The target was a bacterial DUF2007 domain-containing protein.

Target sequence: MSSSEKMVEVYRASGEMQARVIQGLLESYGIPCLLKSDAASSVHAFTVDGMGEVRVMVWESMLDEAEKLIQGKDNG

Starting nanobody, numbered sequentially along the chain: QVQLQESGGGLVQAGGSLRLSCAASGNTSGINIMGWYRQAPGKEREFVAGIIRTVTAYADSVKGRFTISRDNAKNTVYLQMNSLKPEDTAVYYCAALNLRRNLYYWGQGTQVTVSS

The predicted pose of the binder on its target:
Amino acid sequence: MSSSEKMVEVYRASGEMQARVIQGLLESYGIPCLLKSDAASSVHAFTVDGMGEVRVMVWESMLDEAEKLIQGKDNG
Amino acid sequence: QVQLQESGGGLVQAGGSLRLSCAASGNTSGINIMGWYRQAPGKEREFVAGIIRTVTAYADSVKGRFTISRDNAKNTVYLQMNSLKPEDTAVYYCAALNLRRNLYYWGQGTQVTVSS
Repeated sequence: MSSSEKMVEVYRASGEMQARVIQGLLESYGIPCLLKSDAASSVHAFTVDGMGEVRVMVWESMLDEAEKLIQGKDNG
Repeated sequence: QVQLQESGGGLVQAGGSLRLSCAASGNTSGINIMGWYRQAPGKEREFVAGIIRTVTAYADSVKGRFTISRDNAKNTVYLQMNSLKPEDTAVYYCAALNLRRNLYYWGQGTQVTVSS
């Protein structure tokens, strides 16, 4: 076991919907994650591209697995 | 180009139910997330519910009353809204997202009005 591992950003979500479902997805596969919000982005979230940035953070050792889950593997 | 078409909005008494639908058409390959936001007069647009594959998420204010579901064969997402309250009155917008490109697509919105 390792106690010195760092958390890294796997995805930068541009709104609450995106952040919440990605967190749920990762956790359903046993990948712990933290959501770190950028407070400056929450005031004007009505553009097409979303204004609320939320950083999804995972342990570095799980980054590759998390990226694959987010980017396209619906059943795997 | 993806187009989103909402339907199912309307006027309902408090305590009632509505079911919203949002059908995606066009180049829908690569759409990962679909869901709903809403905006009441004088307020910011707020998250309501979202779905990726079978994983769902809800705003605290609607949890237990609203249910999101998705029919992948039809590229359609649904929002079942039960136990409606006047505070749920808003324009409800469907949103779809391509995670790889971080591109949002929005519908034109459908009005939900809950009378007391």

Every structure and outcome described here was predicted, and none rests on a measurement.

## Candidate 1: G35N

Applied to the starting design, G35N was predicted to disfavor binding strongly. Gly35, in the binder's CDR1, had only grazed target Met17, and with asparagine there no reliable complex could be modelled. Glycine probably left room for the methionine that an amide side chain took away.

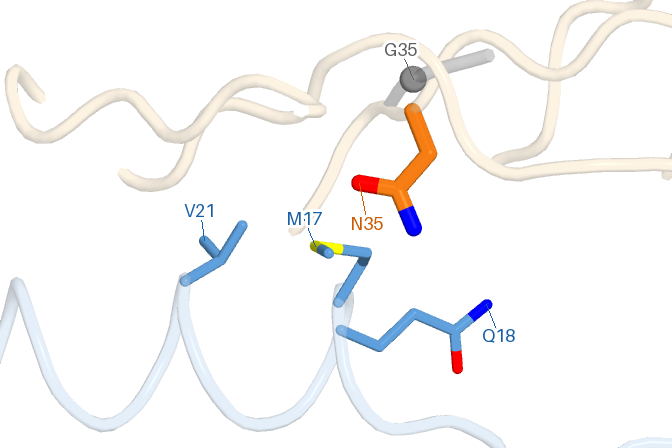
G35N with target Met17, Gln18 and Val21, showing the old side chain in gray, the new in orange and the target's residues in blue. Each close-up shows one of several predicted models, with close polar atoms joined by dashes; the discussion ignores those that don't recur across predictions.

## Candidate 2: G35K/R53Q/N102V

The G35K/R53Q/N102V variant was expected to associate far less readily than the starting design. In CDR2, Arg53 had rested on target Leu25 and hydrogen-bonded to the Leu69 backbone, while Asn102 in CDR3 had hydrogen-bonded to target Ser14 and Gln18. The variant found no convincing placement. Lysine may have crowded target Met17, and valine's side chain cannot form hydrogen bonds, but no single change could be blamed.

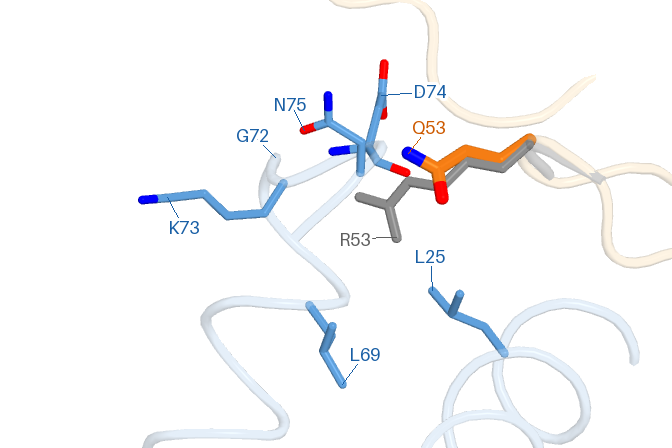
R53Q, with the variant overlaid on the earlier design's pose, near target Leu25, Leu69 and Gly72.

## Candidate 3: G50S

In the predictions, the G50S change seemed to hurt badly. Gly50 in CDR2 had lightly touched target Met17 and Val21, whereas the serine variant could not be positioned with confidence. Even a small polar side chain was apparently unwelcome beside these nonpolar residues.

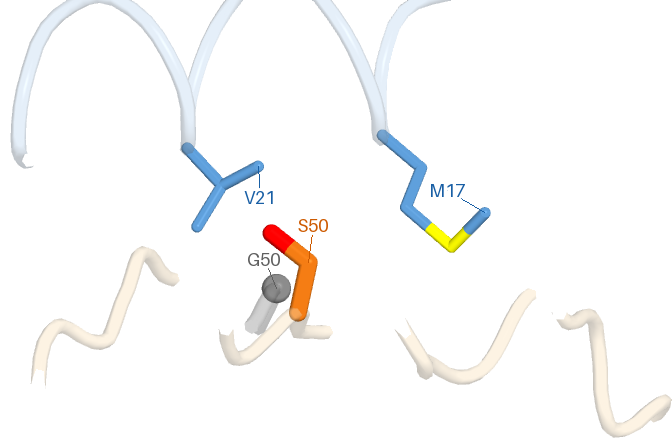
G50S beside target Met17 and Val21.

## Candidate 4: Y104N

With Y104N, predicted affinity was neither appreciably raised nor lowered relative to the starting design, which was retained. Tyr104 in CDR3 had lain against target Ser14 and Val48 and hydrogen-bonded to Gln18. Asparagine instead bonded to target Ser14, and binder Leu97 gained contact with target Met17. These gains plausibly offset the loss of the ring.

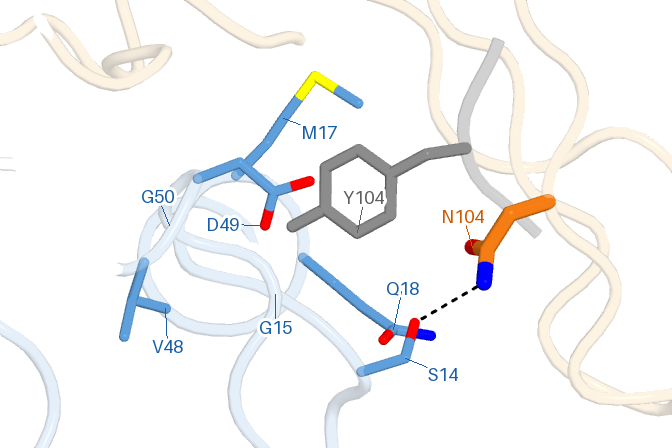
Y104N among target Ser14, Met17, Gln18 and Val48.

## Candidate 5: A57D

Introduced into the starting design, A57D heavily disfavored modelled binding. Ala57 in CDR2 had nestled against target Arg20 and Val21, and aspartate left no dependable bound structure. Although a carboxylate might pair with arginine, the cost of burying it beside valine probably dominated.

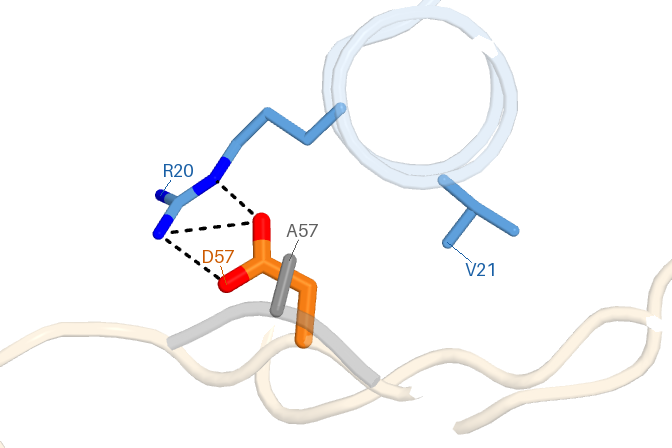
A57D next to target Arg20 and Val21.

## Candidate 6: I52V/R53N/V55I

The I52V/R53N/V55I variant was predicted to associate much less readily than the starting design. All three original CDR2 residues had contacted target Leu25, with Ile52 also reaching target Val21, Val55 target Gly24, and Arg53 the target's Leu69 backbone. No trustworthy complex emerged. Reshaping them together may have spoiled the fit against the helix, although their separate effects were unresolved.

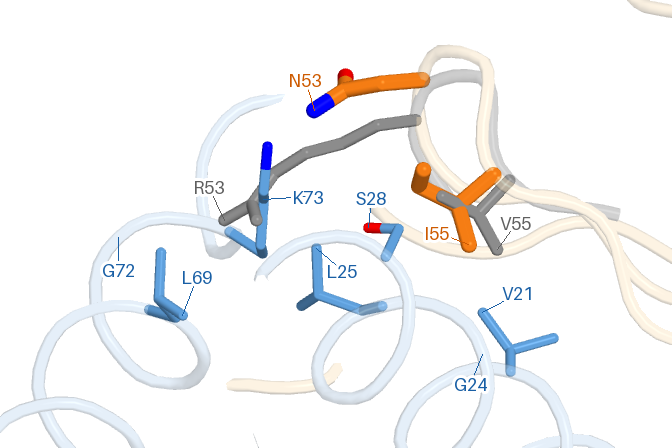
V55I and R53N with target Val21, Gly24, Leu25 and Leu69.

## Candidate 7: G50L

The G50L change appeared to do severe harm to predicted binding. Glycine's glancing contact with target Met17 and Val21 gave way to an uncertain arrangement of the two proteins. Since nonpolar leucine and polar serine both fared poorly, lack of space was a likelier explanation than polarity.

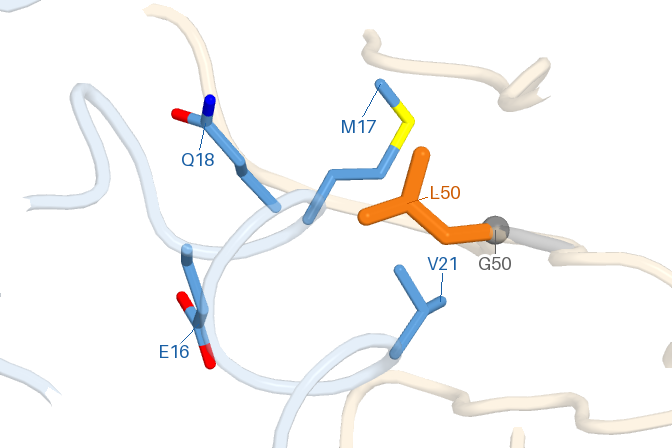
G50L, with the variant superimposed on the earlier design's pose, beside target Glu16, Met17, Gln18 and Val21.

## Candidate 8: L97A

The next change was L97A. Relative to the starting design, computed affinity was raised, and this candidate became the best design so far. Position 97 in CDR3 lay against target Gln18 as either leucine or alanine. Elsewhere, binder Glu44 gained contact with target Val48, and binder Ala95 with target Met17, suggesting that the smaller side chain let the surrounding surface settle closer.

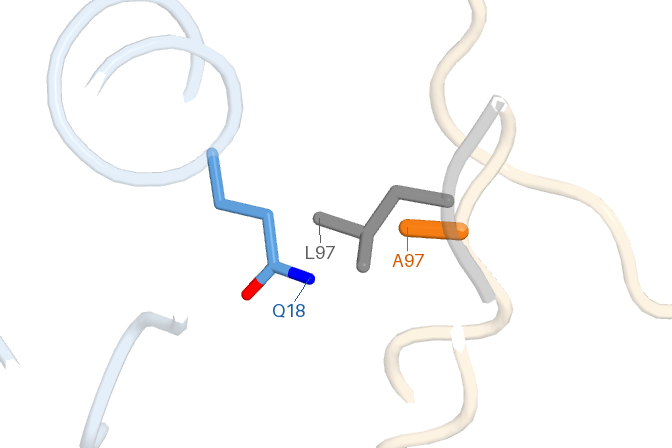
L97A alongside target Gln18.

## Candidate 9: Y104N

Applied to the design carrying L97A, Y104N favored predicted binding and was kept. Here binder Tyr104 had leaned on target Ser14 and Met51, and asparagine replaced those contacts with a hydrogen bond to Gln18. Binder Ile33 also reached target Ile22, while binder Leu99 lost contact with target Gln18. The same change had been neutral earlier, perhaps because tyrosine then already supplied a bond to Gln18.

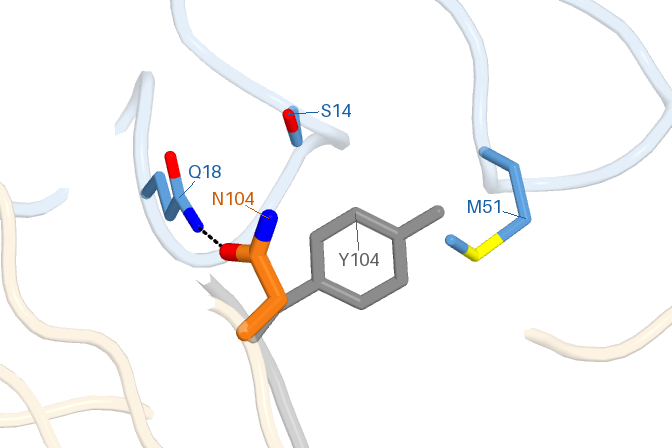
Y104N with target Ser14, Gln18 and Met51.

## Candidate 10: A57V

The A57V variant was expected to associate about as readily as the best design so far and was set aside. Alanine had contacted only target Arg20 in this background, and valine extended to Val21. However, binder Ile33 parted from target Ile22, and binder Ala95 from target Met17. The site seemed to accept modest nonpolar bulk, with losses elsewhere cancelling the gain.

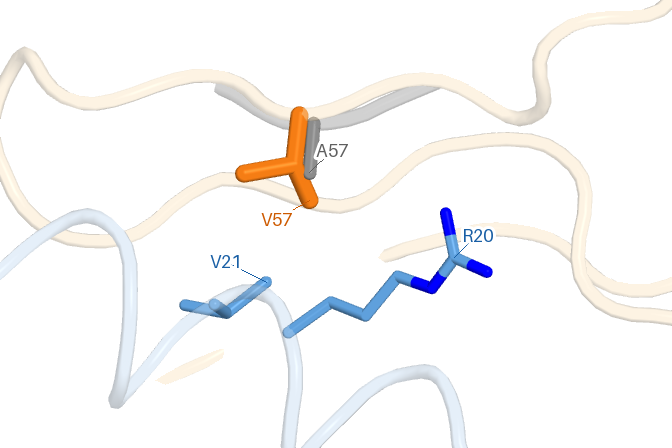
A57V beside target Arg20 and Val21.

## Candidate 11: A95I/L99E/N104E

The A95I/L99E/N104E changes seemed to hurt modelled binding and were not retained. Within CDR3, Ile95 kept alanine's contact with target Met17. Leu99 had packed against target Tyr11, Ile22 and Ile70, its backbone hydrogen-bonding to Tyr11, but Glu99 kept only the Ile70 contact. Glu104 bonded to target Ser14 as well as Gln18, yet lay near the similarly charged Asp49.

The binder also shifted, gaining hydrogen bonds from its Tyr37 to target Gln18 and its Arg53 to the target's Ile70 backbone. Meanwhile, its Ile33 and Ala97 left target Gln18, and its Trp106 left target Met51. Lost hydrophobic packing and charge repulsion were both plausible causes, but neither was isolated.

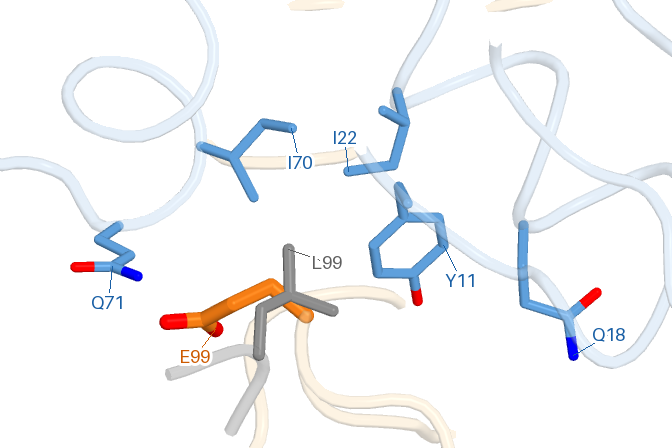
L99E among target Tyr11, Gln18, Ile22 and Ile70.

## Candidate 12: R100S

With R100S, predicted affinity stayed roughly level with that of the best design so far, and arginine was retained. Arg100 in CDR3 had hydrogen-bonded to the backbone of target Gln71, which serine merely brushed. That bond apparently contributed little, perhaps because water could replace it.

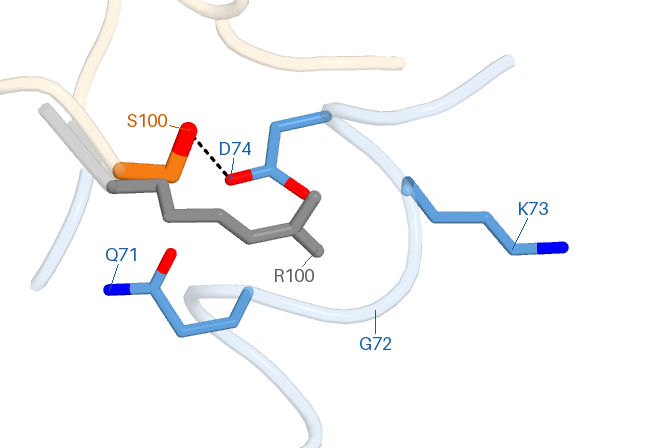
R100S near target Gln71, Gly72, Lys73 and Asp74.

## Candidate 13: N32D/I52M/L103R

Added to the best design so far, N32D/I52M/L103R was computed to favor binding, and all three changes were carried forward. Asn32 in CDR1 had skimmed target Ile70 and Gly72, whereas aspartate made no lasting contact. Binder Met52 covered target Val21 and Leu25, as isoleucine had. In CDR3, Leu103 had lacked a stable partner on the target, and arginine just reached Gln18.

Elsewhere, binder Leu99 regained target Gln18, and binder Asn102 gained hydrogen bonds to target Ser14 and the Arg12 backbone, although binder Ile33 lost target Ile22. A better-seated CDR3 may explain the improvement, which could not be assigned to any one change.

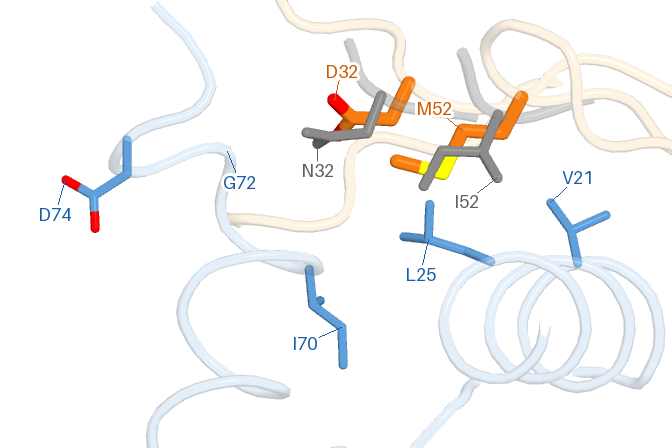
I52M and N32D with target Val21, Leu25, Ile70 and Gly72.

## Candidate 14: Y58L

The Y58L variant was modelled as associating about as readily as the best design so far and was not adopted. Tyr58 in CDR2 had hydrogen-bonded through its backbone to target Arg20. Leucine made no persistent contact, and binder Ala57 slipped off target Val21, suggesting that neither interaction was decisive.

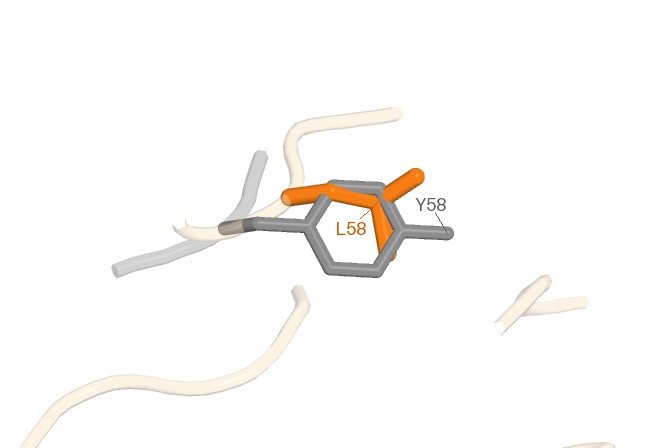
Y58L, with no target residue near enough to be drawn.

## Candidate 15: I33Y/G50K/A96F

The I33Y/G50K/A96F changes appeared to hurt predicted binding greatly and were discarded. Ile33 in CDR1 had sat against target Met17, Gln18 and Val21, while binder Gly50 and Ala96 had both grazed Met17. With all three enlarged, no credible binding arrangement was found. Crowding at position 50 would match the earlier candidates, although either new aromatic ring could have contributed.

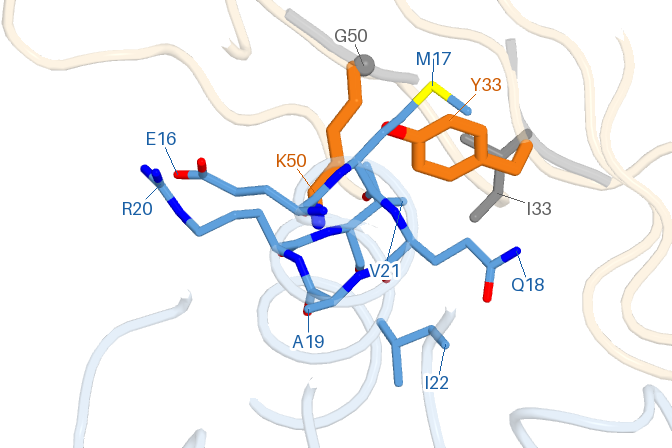
I33Y and G50K, with the variant placed on the earlier design's pose, near target Met17, Gln18 and Val21.

## Candidate 16: Y58R

For Y58R, expected affinity was essentially unchanged from the best design so far, so tyrosine stayed. Its backbone hydrogen bond to target Arg20 gave way to a faint contact in the variant. Together with the leucine result, this implied that the side chain at binder position 58 mattered little.

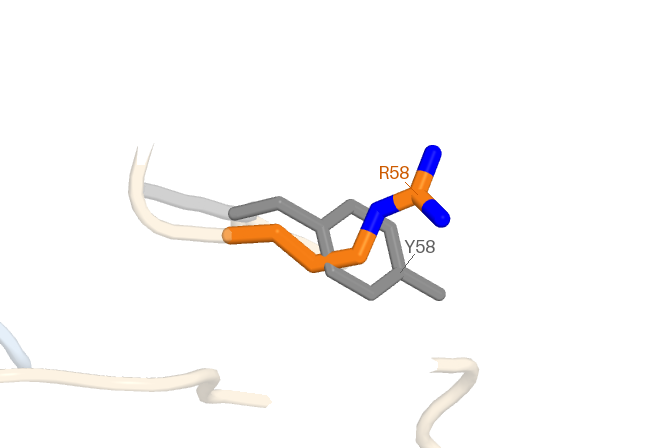
Y58R, with no target residue within drawing distance.

## Candidate 17: R53K

Applied to the best design so far, R53K was predicted to be roughly neutral for binding and was not kept. Binder Arg53 had hydrogen-bonded to the target's Leu69 backbone. Lysine held no consistent contact, and binder Ile33 lost its packing against target Gln18. The bond seemed dispensable, at least when a long, positively charged side chain remained.

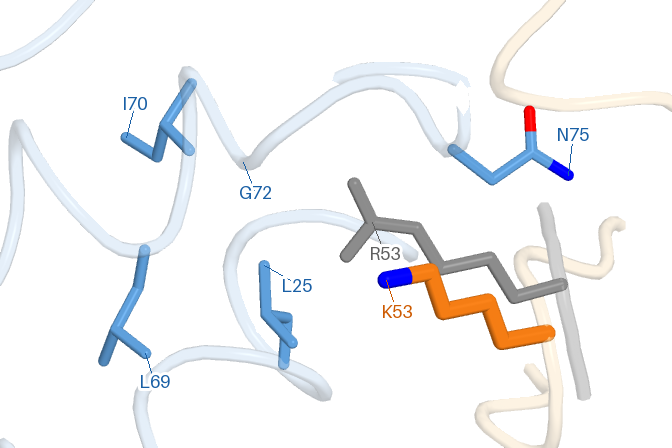
R53K near target Leu25, Leu69 and Ile70.

## The final design and the target's preferences

The best design overall was candidate 13, which carried N32D/I52M/L97A/L103R/Y104N and was predicted to bind far better than the starting nanobody, with a confidently modelled interface.

Final sequence: QVQLQESGGGLVQAGGSLRLSCAASGNTSGIDIMGWYRQAPGKEREFVAGIMRTVTAYADSVKGRFTISRDNAKNTVYLQMNSLKPEDTAVYYCAAANLRRNRNYWGQGTQVTVSS

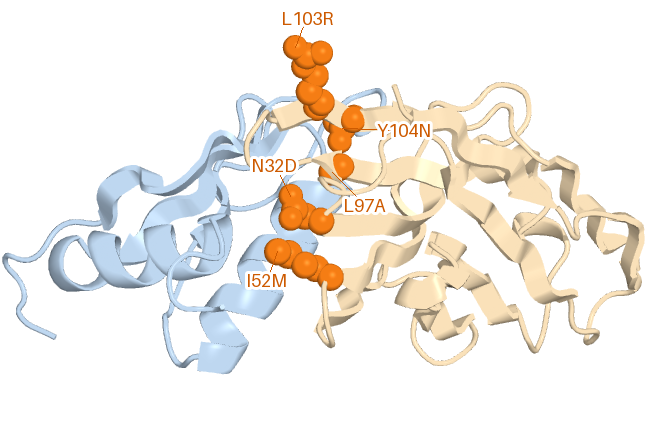
The whole final complex, with the target in pale blue, the binder in pale orange and side chains that differ from the start as orange spheres.

The predictions favored nonpolar coverage of the target helix bearing Met17, Val21 and Leu25, supplied by binder Ile33, Tyr37, Phe47, Met52, Val55, Ala57 and Ala95. Binder Leu99 extended this surface to target Tyr11 and Ile22. Alongside it they favored neutral hydrogen-bonding groups: binder Asn102 and Asn104 engaged target Ser14 and Gln18, and binder Tyr37 engaged the target backbone at Glu16 and Met17. Small residues suited the closest approaches, with glycine at binder positions 35 and 50, alanine at 97, and alanine or valine at 57. Asparagine at 104 helped only once Ala97 was present.

Binder positions 58 and 100 tolerated the replacements tried, and 53 accepted lysine. The predictions argued against adding side chains at 35 or 50 and against aspartate at 57. Less certainly, because the changes came together, they also discouraged acidic residues at 99, against the target's hydrophobic patch, and at 104, near target Asp49.